# An antibody Fv against a bacterial luciferase-like domain

The starting design is an antibody Fv that sits across a largely helical face of a bacterial luciferase-like domain-containing protein. The structures and binding effects described here, however plausible, are computed rather than measured.

Target: MFYYLTEDRRQAEELLVEVVSPTLGRSVELLRERLLIGTPAECAEKLTRLQAAGVQRVFLWPVEDETSQLVRFHEQVLPQLPS

Starting design: VH: EVQLVESGGGLVQPGGSLRLSCAASGFTVSSDYMSWVRQAPGKGLEWVSVIFKSGHTLYADSVKGRFTISRHNSKNTLYLQMNSLRAEDTAVYYCARDSDEDQVWGQGTTVTVSS VL: DIVMTQSPSFLSASVGDRVTITCRASQGVSSYVAWYQQKPGKAPKLLIYAASRLGSGVPSRFSGSGSGTEFTLTISSLQPEDFATYYCQQYYDYQQVTFGQGTKLEIK

Backbone model:
Amino acid sequence: MFYYLTEDRRQAEELLVEVVSPTLGRSVELLRERLLIGTPAECAEKLTRLQAAGVQRVFLWPVEDETSQLVRFHEQVLPQLPS
Amino acid sequence: EVQLVESGGGLVQPGGSLRLSCAASGFTVSSDYMSWVRQAPGKGLEWVSVIFKSGHTLYADSVKGRFTISRHNSKNTLYLQMNSLRAEDTAVYYCARDSDEDQVWGQGTTVTVSS
Amino acid sequence: DIVMTQSPSFLSASVGDRVTITCRASQGVSSYVAWYQQKPGKAPKLLIYAASRLGSGVPSRFSGSGSGTEFTLTISSLQPEDFATYYCQQYYDYQQVTFGQGTKLEIK
């Protein structure tokens, strides 16, 4: 699952339009719902819903800025997940 | 000081064309999301177009195919080329730096489309 | 397009009043709602972004709340300079940004 953590909604939408939609061949509307591109809280909410639906593992791929995005995910998303 | 100044508005006949300019100072237009928003007389705000930092452009359905947003980075200026103008395009047109914290709007320029 | 519907369309209030304006989105927009103030003959001014965050230089008497489809703008103690028209905006779908129809706030 692709992810990118940002507080800037415009940046999130730019990545969906310019990078993720062309790469996956899917509409921005679908990808906006399905992927973890947004704030840490939005990403945590989506992951919590997947866990409640029985999903036990998710593979994560940062869209860009791999090192900083991995650190941000660890520091800002994981603490918000139910254990 | 960050400032946006629109120009190029005026009276034009239906089917005509007009190019609006938005001169920026205090920041670089290519480093932000830049937008056009319009307001018909006595009406609310309507989003028109945006240009991304990357240069990708999006348009409201009401203007798609007729309007073109662009920028000239060395002039630090945003443009809106308006073709095939209609009476419903009559409005004050604002340019804006579309940002969460440091949003800036111009004063607006008036476009009147009338026979 | 995501339709933003404000209520009320018109509001009359006195200085010192607590005022609440609501905005309903036709589909979920997460927290990507902004509120704008516009005075006659002037450009809009950003008050609130991300549903609840104050814009730069905005007085703390303004606050926003909501997520999903229901959003509110609150003015805790109305001041004379607050009589204006207020617009909500969704920027969740940045391919088609939309504004509410506006709420005119007048002095009682």
């Amino acid at each position: 699952m692709f992810y990118y953590l940002t507080e800037d909604r415009r940046q999130a939408e730019e990545l969906l339009v310019e990078v993720v939609s062309p790469t996956l061949g899917r509409s921005v509307e679908l990808l906006r719902e399905r992927l973890l591109i947004g704030t840490p809280a939005e990403c945590a909410e989506k992951l919590t819903r997947l866990q409640a639906a029985g999903v036990q593992r998710v593979f994560l791929w940062p869209v860009e800025d791999e090192t900083s995005q991995l650190v941000r995910f660890h520091e800002q998303v994981l603490p918000q997940l139910p254990s | 000081e960050v400032q946006l100044v629109e120009s190029g508005g005026g009276l034009v006949q239906p089917g005509g064309s007009l190019r609006l300019s938005c001169a920026a100072s205090g920041f670089t237009v290519s480093s932000d999301y830049m937008s056009w928003v319009r307001q018909a007389p006595g009406k609310g705000l309507e989003w028109v177009s945006v240009i991304f930092k990357s240069g990708h452009t999006l348009y409201a359905d009401s203007v798609k195919g007729r309007f073109t947003i662009s920028r000239h980075n060395s002039k630090n200026t945003l443009y809106l080329q308006m073709n095939s103008l209609r009476a419903e395009d009559t409005a004050v047109y604002y340019c804006a730096r579309d940002s969460d914290e440091d949003q800036v709007w111009g004063q607006g320029t008036t476009v009147t489309v009338s026979s | 397009d995501i339709v933003m519907t404000q209520s009320p369309s018109f509001l009359s209030a006195s200085v010192g009043d607590r005022v609440t304006i609501t905005c309903r989105a036709s589909q979920g927009v997460s927290s990507y709602v902004a509120w704008y103030q516009q005075k006659p003959g002037k450009a809009p001014k950003l008050l609130i972004y991300a549903a609840s965050r104050l814009g730069s230089g905005v007085p703390s008497r303004f606050s926003g709340s909501g997520s999903g489809t229901e959003f509110t703008l609150t003015i805790s103690s109305l001041q004379p300079e607050d009589f204006a028209t207020y617009y909500c905006q969704q920027y969740y779908d940045y391919q088609q940004v939309t504004f509410g129809q506006g709420t005119k706030l007048e002095i009682k």

Numbering runs sequentially along each chain. Heavy Y33, F52, S54 and H56 cover an acidic helical stretch bearing target E14, V17 and E18, while heavy D98 and D100 form salt bridges with target R10. Light Y32, Y91, Y92 and Y94 lie against target R9, R10, E13 and E42, and light D93 pairs with target R32. Each step is compared with the baseline, the best design so far.

## Heavy F52L and light D93G

Once heavy F52L and light D93G are adopted, the binder is predicted to hold the target far more loosely. No reliable pose emerges. Leucine replaces a CDR-H2 ring that rests on target E14 and V17, and glycine removes the CDR-L3 side chain touching target R32. Either loss could matter, and the baseline stands.

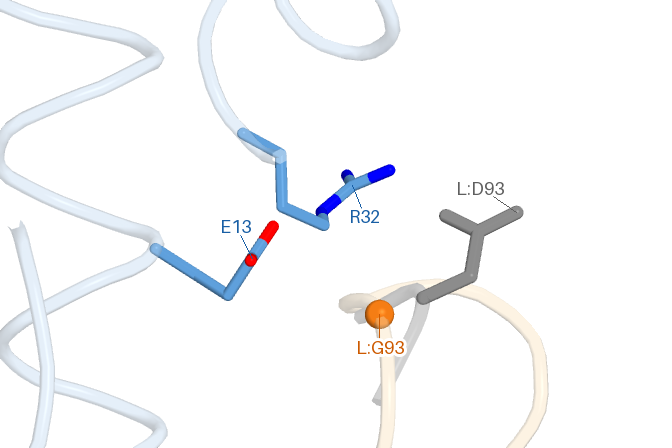
Light D93G near target E13 and R32, with the old side chain gray, the new one orange and target residues blue. These views use one predicted model apiece and draw its polar contacts as dashes; only those that persist from model to model count as bonds in the text.

## Heavy S99A and Q103D

For heavy S99A with Q103D, the model reports impaired binding. Both CDR-H3 positions only graze target R10. Alanine keeps that marginal contact, while aspartate finds no stable partner. Light Y91 stops packing on target R10, and light Y94 gains a hydrogen bond to it. These shifts give no clear explanation, and neither mutation is kept.

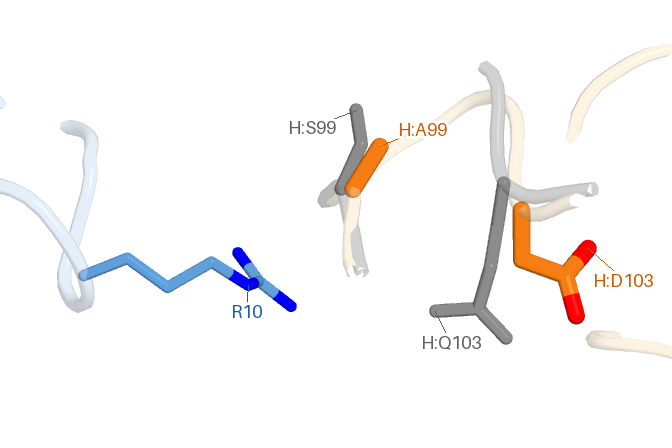
Heavy S99A and Q103D beside target R10.

## Light Y32W

The predicted effect of light Y32W is favorable for binding. The CDR-L1 tyrosine packs against target R9 and E42 and hydrogen-bonds to the glutamate. Tryptophan does the same and also reaches target T39. Its broader ring probably covers this patch better while still supplying a hydrogen-bond donor. Although heavy H56 loses its bond to target E18, this variant becomes the baseline.

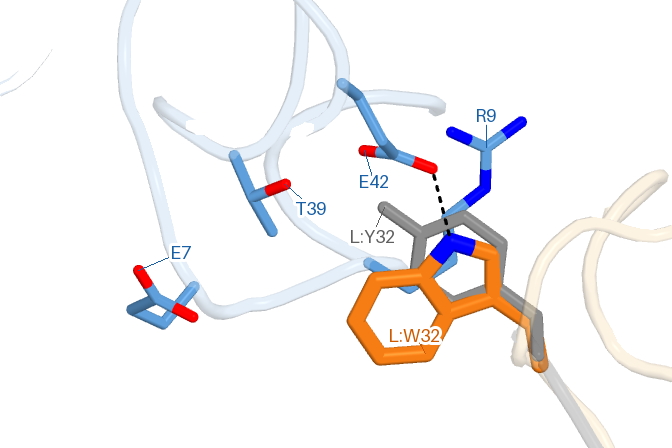
Light Y32W among target E7, R9, T39 and E42.

## Heavy Y33R and S54D with light Y92L

If we introduce heavy Y33R, heavy S54D and light Y92L, we see much looser predicted binding. The complex has no dependable pose, so any explanation rests on the old contacts. Arginine replaces a ring lying on target R10, aspartate brings negative charge to a hydrogen-bonding site beside target E14 and E18, and leucine removes a ring from target R9 and R32. Each is a plausible liability, and all are discarded.

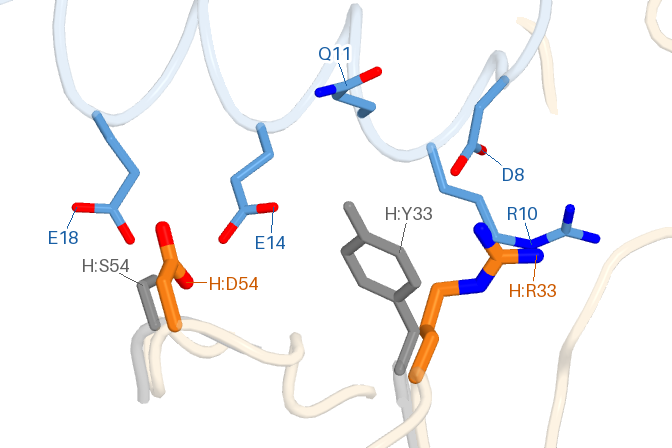
Heavy Y33R and S54D, laid onto the earlier design's pose, near target D8, R10, Q11, E14 and E18.

## Heavy D102N and light D93K

The binder with heavy D102N and light D93K is predicted to outbind the baseline. Heavy position 102 makes no lasting target contact in either form. Light D93 pairs with target R32 but sits close to the like charge of target E13. Lysine still packs on target R32 and instead forms a salt bridge with target E29. Light Q95 gains a hydrogen bond to target R32, and heavy H56 recovers its bond to target E18.

Both mutations make the binder less negative, which may suit this acidic face. Their contributions cannot be separated, and both enter the baseline.

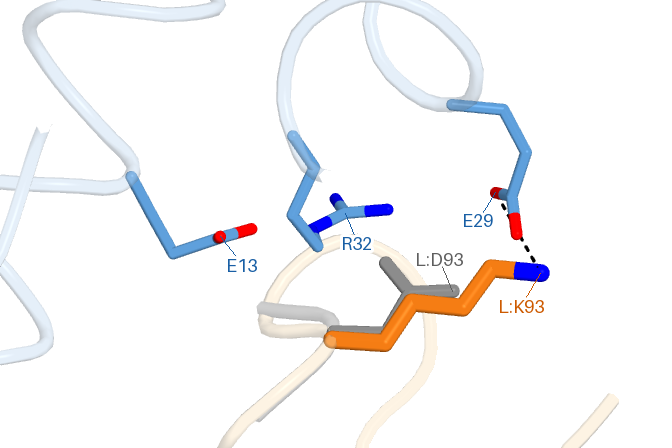
Light D93K with target E13, E29 and R32.

## Heavy S54R and S99A

Within the binder, heavy S54R and S99A together leave predicted affinity about the same. Serine 54 hydrogen-bonds to target E14 and E18. Arginine keeps the backbone bond to target E14, lies along both glutamates and reaches target E64 for a salt bridge. Heavy A99 still only brushes target R10. The gains may be offset by the lost serine bonds and by lost packing from light Y91 and Q95. The baseline is unchanged.

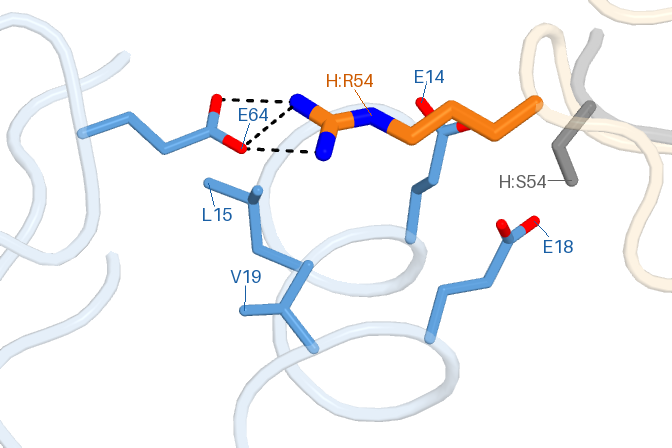
Heavy S54R near target E14, L15, E18, V19 and E64.

## Heavy F52T

With heavy F52T adopted, the modelled binder grips the target more loosely. Threonine makes hydrogen bonds to target E14 and E18 but gives up the phenylalanine's packing on target V17, and heavy H56 loses its bond to target E18. Exposed hydrogen bonds compete with water and probably cannot replace a broad ring against the helix. Phenylalanine stays.

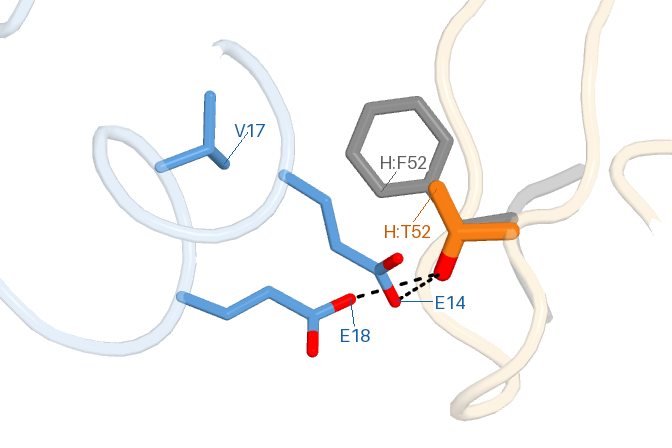
Heavy F52T against target E14, V17 and E18.

## Heavy Y33W

The model's verdict on heavy Y33W is impaired binding. Like tyrosine, tryptophan packs on target R10 and E14 and hydrogen-bonds to the latter. However, heavy S54 loses its bonds to target E14, and heavy H56 its bond to target E18. The bulkier CDR-H1 ring may unsettle neighboring CDR-H2, so tyrosine is retained.

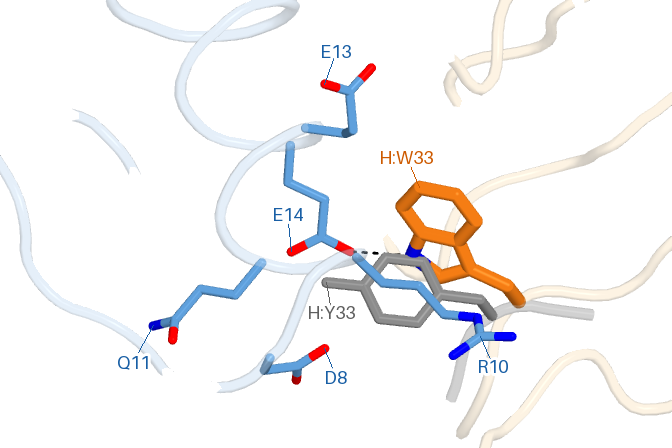
Heavy Y33W amid target D8, R10, Q11, E13 and E14.

## Heavy S54R, S99A and Q103D

Heavy S54R, S99A and Q103D together are computed to be unfavorable for binding. Heavy R54 again bridges to target E64, and heavy A99 remains peripheral. Since that pair alone is roughly neutral, the comparison points to heavy Q103D. The aspartate loses glutamine's faint contact with target R10, and heavy D100 now lies near target D8, suggesting unwelcome negative charge in CDR-H3. The baseline holds.

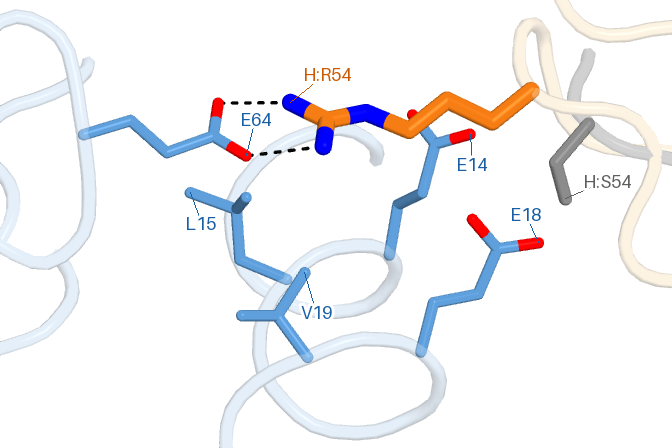
Heavy S54R and surrounding target E14, L15, E18, V19 and E64.

## Heavy S99A and Q103D on the current baseline

If we introduce heavy S99A and Q103D into the current baseline, predicted binding is much looser. Heavy D103 again has no partner, and heavy D100 approaches the like charge of target D8. Light R53 gains a salt bridge with target E7, evidently without compensating. Repulsion may contribute, but the contacts do not account for so large a drop. The pair is set aside.

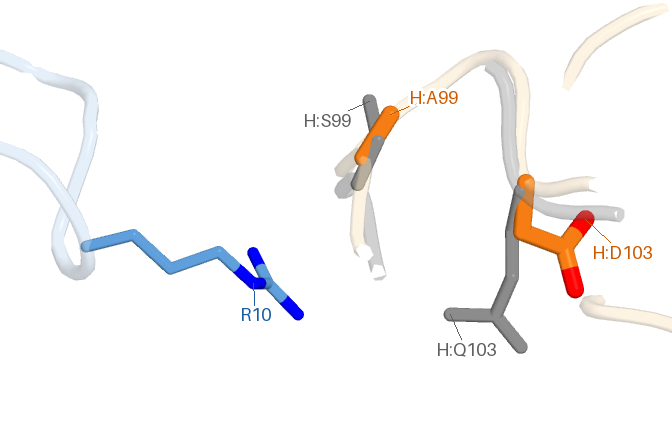
Heavy S99A and Q103D with target R10.

## Heavy S99D with light W32Y and K93D

The binder with heavy S99D, light W32Y and light K93D is expected to underperform the baseline. The light-chain reversions surrender the contact with target T39 and the salt bridge to target E29, returning an aspartate to its place between target R32 and E13. Heavy D99 only skims target R10 and forms no salt bridge. The result fits the earlier gains without isolating any mutation, and none is kept.

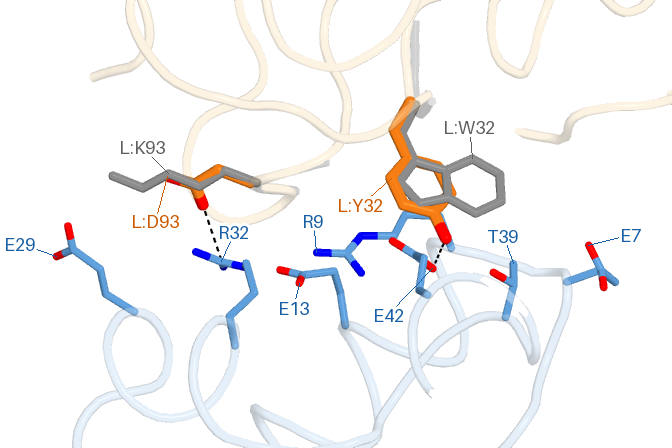
Light W32Y and K93D with target E7, R9, E13, E29, R32, T39 and E42.

## Heavy S54R, L58S and S99A

Within the binder, heavy S54R, L58S and S99A together increase predicted affinity. Heavy R54 again trades serine's side-chain bonds for packing on target E14 and E18 and a salt bridge to target E64, while heavy A99 stays marginal. Heavy K53 and H56 gain backbone bonds to the helix, and heavy D98 loses its backbone bond to target R10.

Heavy L58S is the only difference from the neutral pair, so it appears to tip the balance. Neither leucine nor serine touches the target consistently, and the contacts leave the benefit unexplained. All three mutations join the baseline.

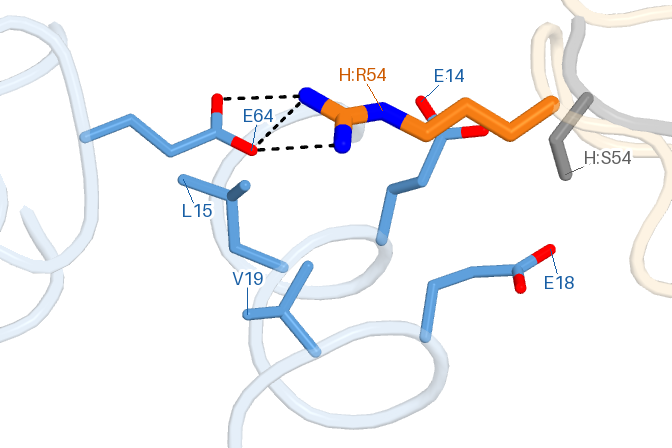
Heavy S54R beside target E14, L15, E18, V19 and E64.

## Heavy D98N and A99M with light Q95F

Once heavy D98N, heavy A99M and light Q95F are adopted, predicted binding is far weaker. Asparagine still packs on target R10 but cannot form the salt bridge. Methionine hardly reaches that arginine, and light F95 adds packing on target E13 to the existing contact with target V17. Heavy D100 also nears target D8. The lost ion pair is a likely cause, though it is not tested alone. The baseline remains.

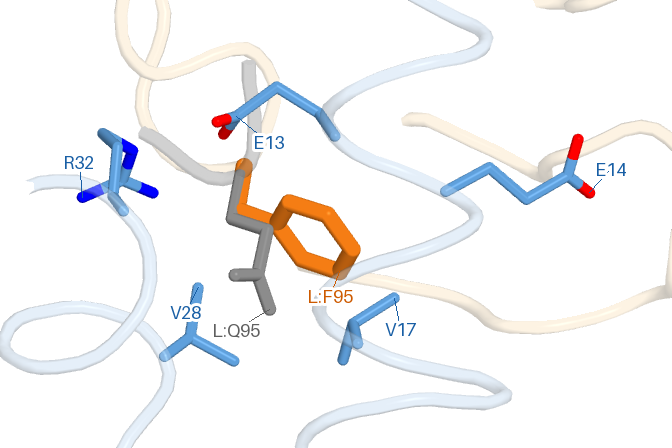
Light Q95F near target E13, E14, V17, V28 and R32.

## Heavy H56R and light W32Y

For heavy H56R with light W32Y, the model shows impaired binding. Arginine reproduces histidine's packing on target V17 and E18 and its backbone bond, but gains no salt bridge. Tyrosine gives up target T39. Given the earlier benefit of light Y32W, the reversion could explain the loss, leaving the arginine's effect uncertain. Neither is carried forward.

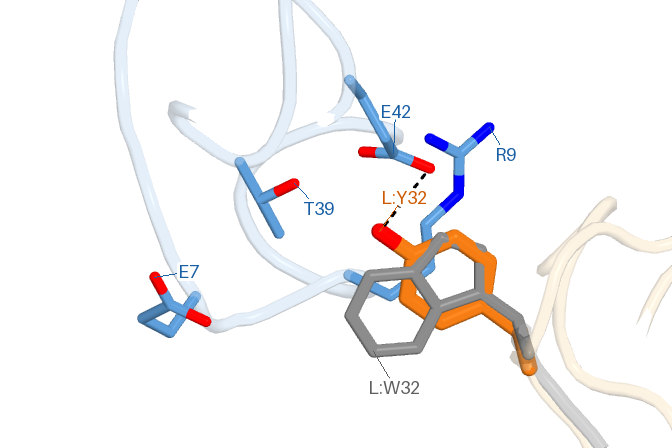
Light W32Y among target E7, R9, T39 and E42.

## Heavy Y33E

The computed effect of heavy Y33E is unfavorable for binding. Glutamate loses tyrosine's packing on target R10 and E14 and its hydrogen bond, and places a like charge beside target E14. Heavy R54 gains a salt bridge to that residue, but heavy K53 loses its backbone bond there. With tryptophan also faring worse, the site seems to suit tyrosine's size and hydroxyl. The baseline stands.

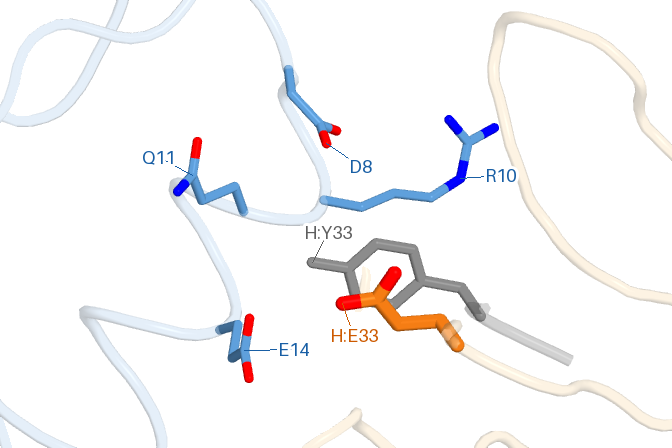
Heavy Y33E near target D8, R10, Q11 and E14.

## The resulting design

The best design carries heavy S54R, L58S, S99A and D102N with light Y32W and D93K. It is predicted to bind far better than the start, with a confidently modelled interface.

Final design: VH: EVQLVESGGGLVQPGGSLRLSCAASGFTVSSDYMSWVRQAPGKGLEWVSVIFKRGHTSYADSVKGRFTISRHNSKNTLYLQMNSLRAEDTAVYYCARDADENQVWGQGTTVTVSS VL: DIVMTQSPSFLSASVGDRVTITCRASQGVSSWVAWYQQKPGKAPKLLIYAASRLGSGVPSRFSGSGSGTEFTLTISSLQPEDFATYYCQQYYKYQQVTFGQGTKLEIK

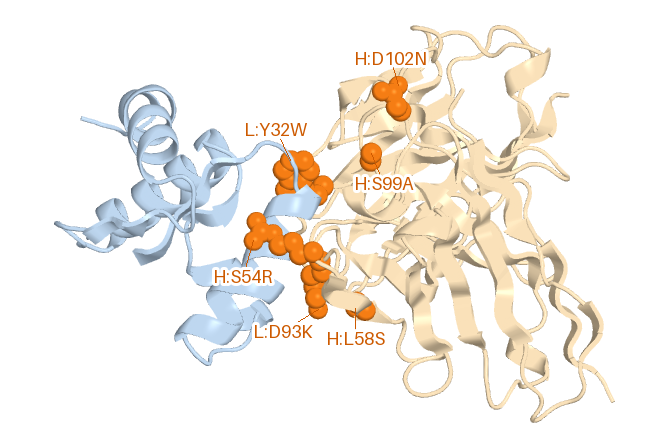
The whole final complex, with the target pale blue, the binder pale orange and side chains that differ from the start as orange spheres.

## What this target wants

The predictions favor aromatic rings laid against the target's long charged side chains: tyrosine at heavy 33, phenylalanine at heavy 52 and tryptophan at light 32, supported by light Y91, Y92 and Y94.

They also favor locally matched charge. Heavy D98 and D100 hold target R10, while heavy R54 reaches target E64, in a combination that gains only when heavy L58S is included. Lysine at light 93 belongs to a favorable pair, but its role is uncertain: in the final model it lacks the bridge to target E29 and lies near the like charge of target R32.

The predictions argue against shrinking heavy F52, enlarging or acidifying heavy Y33, and adding aspartate at heavy 103. More tentatively, they discourage neutralizing heavy D98 or placing an acid at heavy 54, beside the target's glutamates.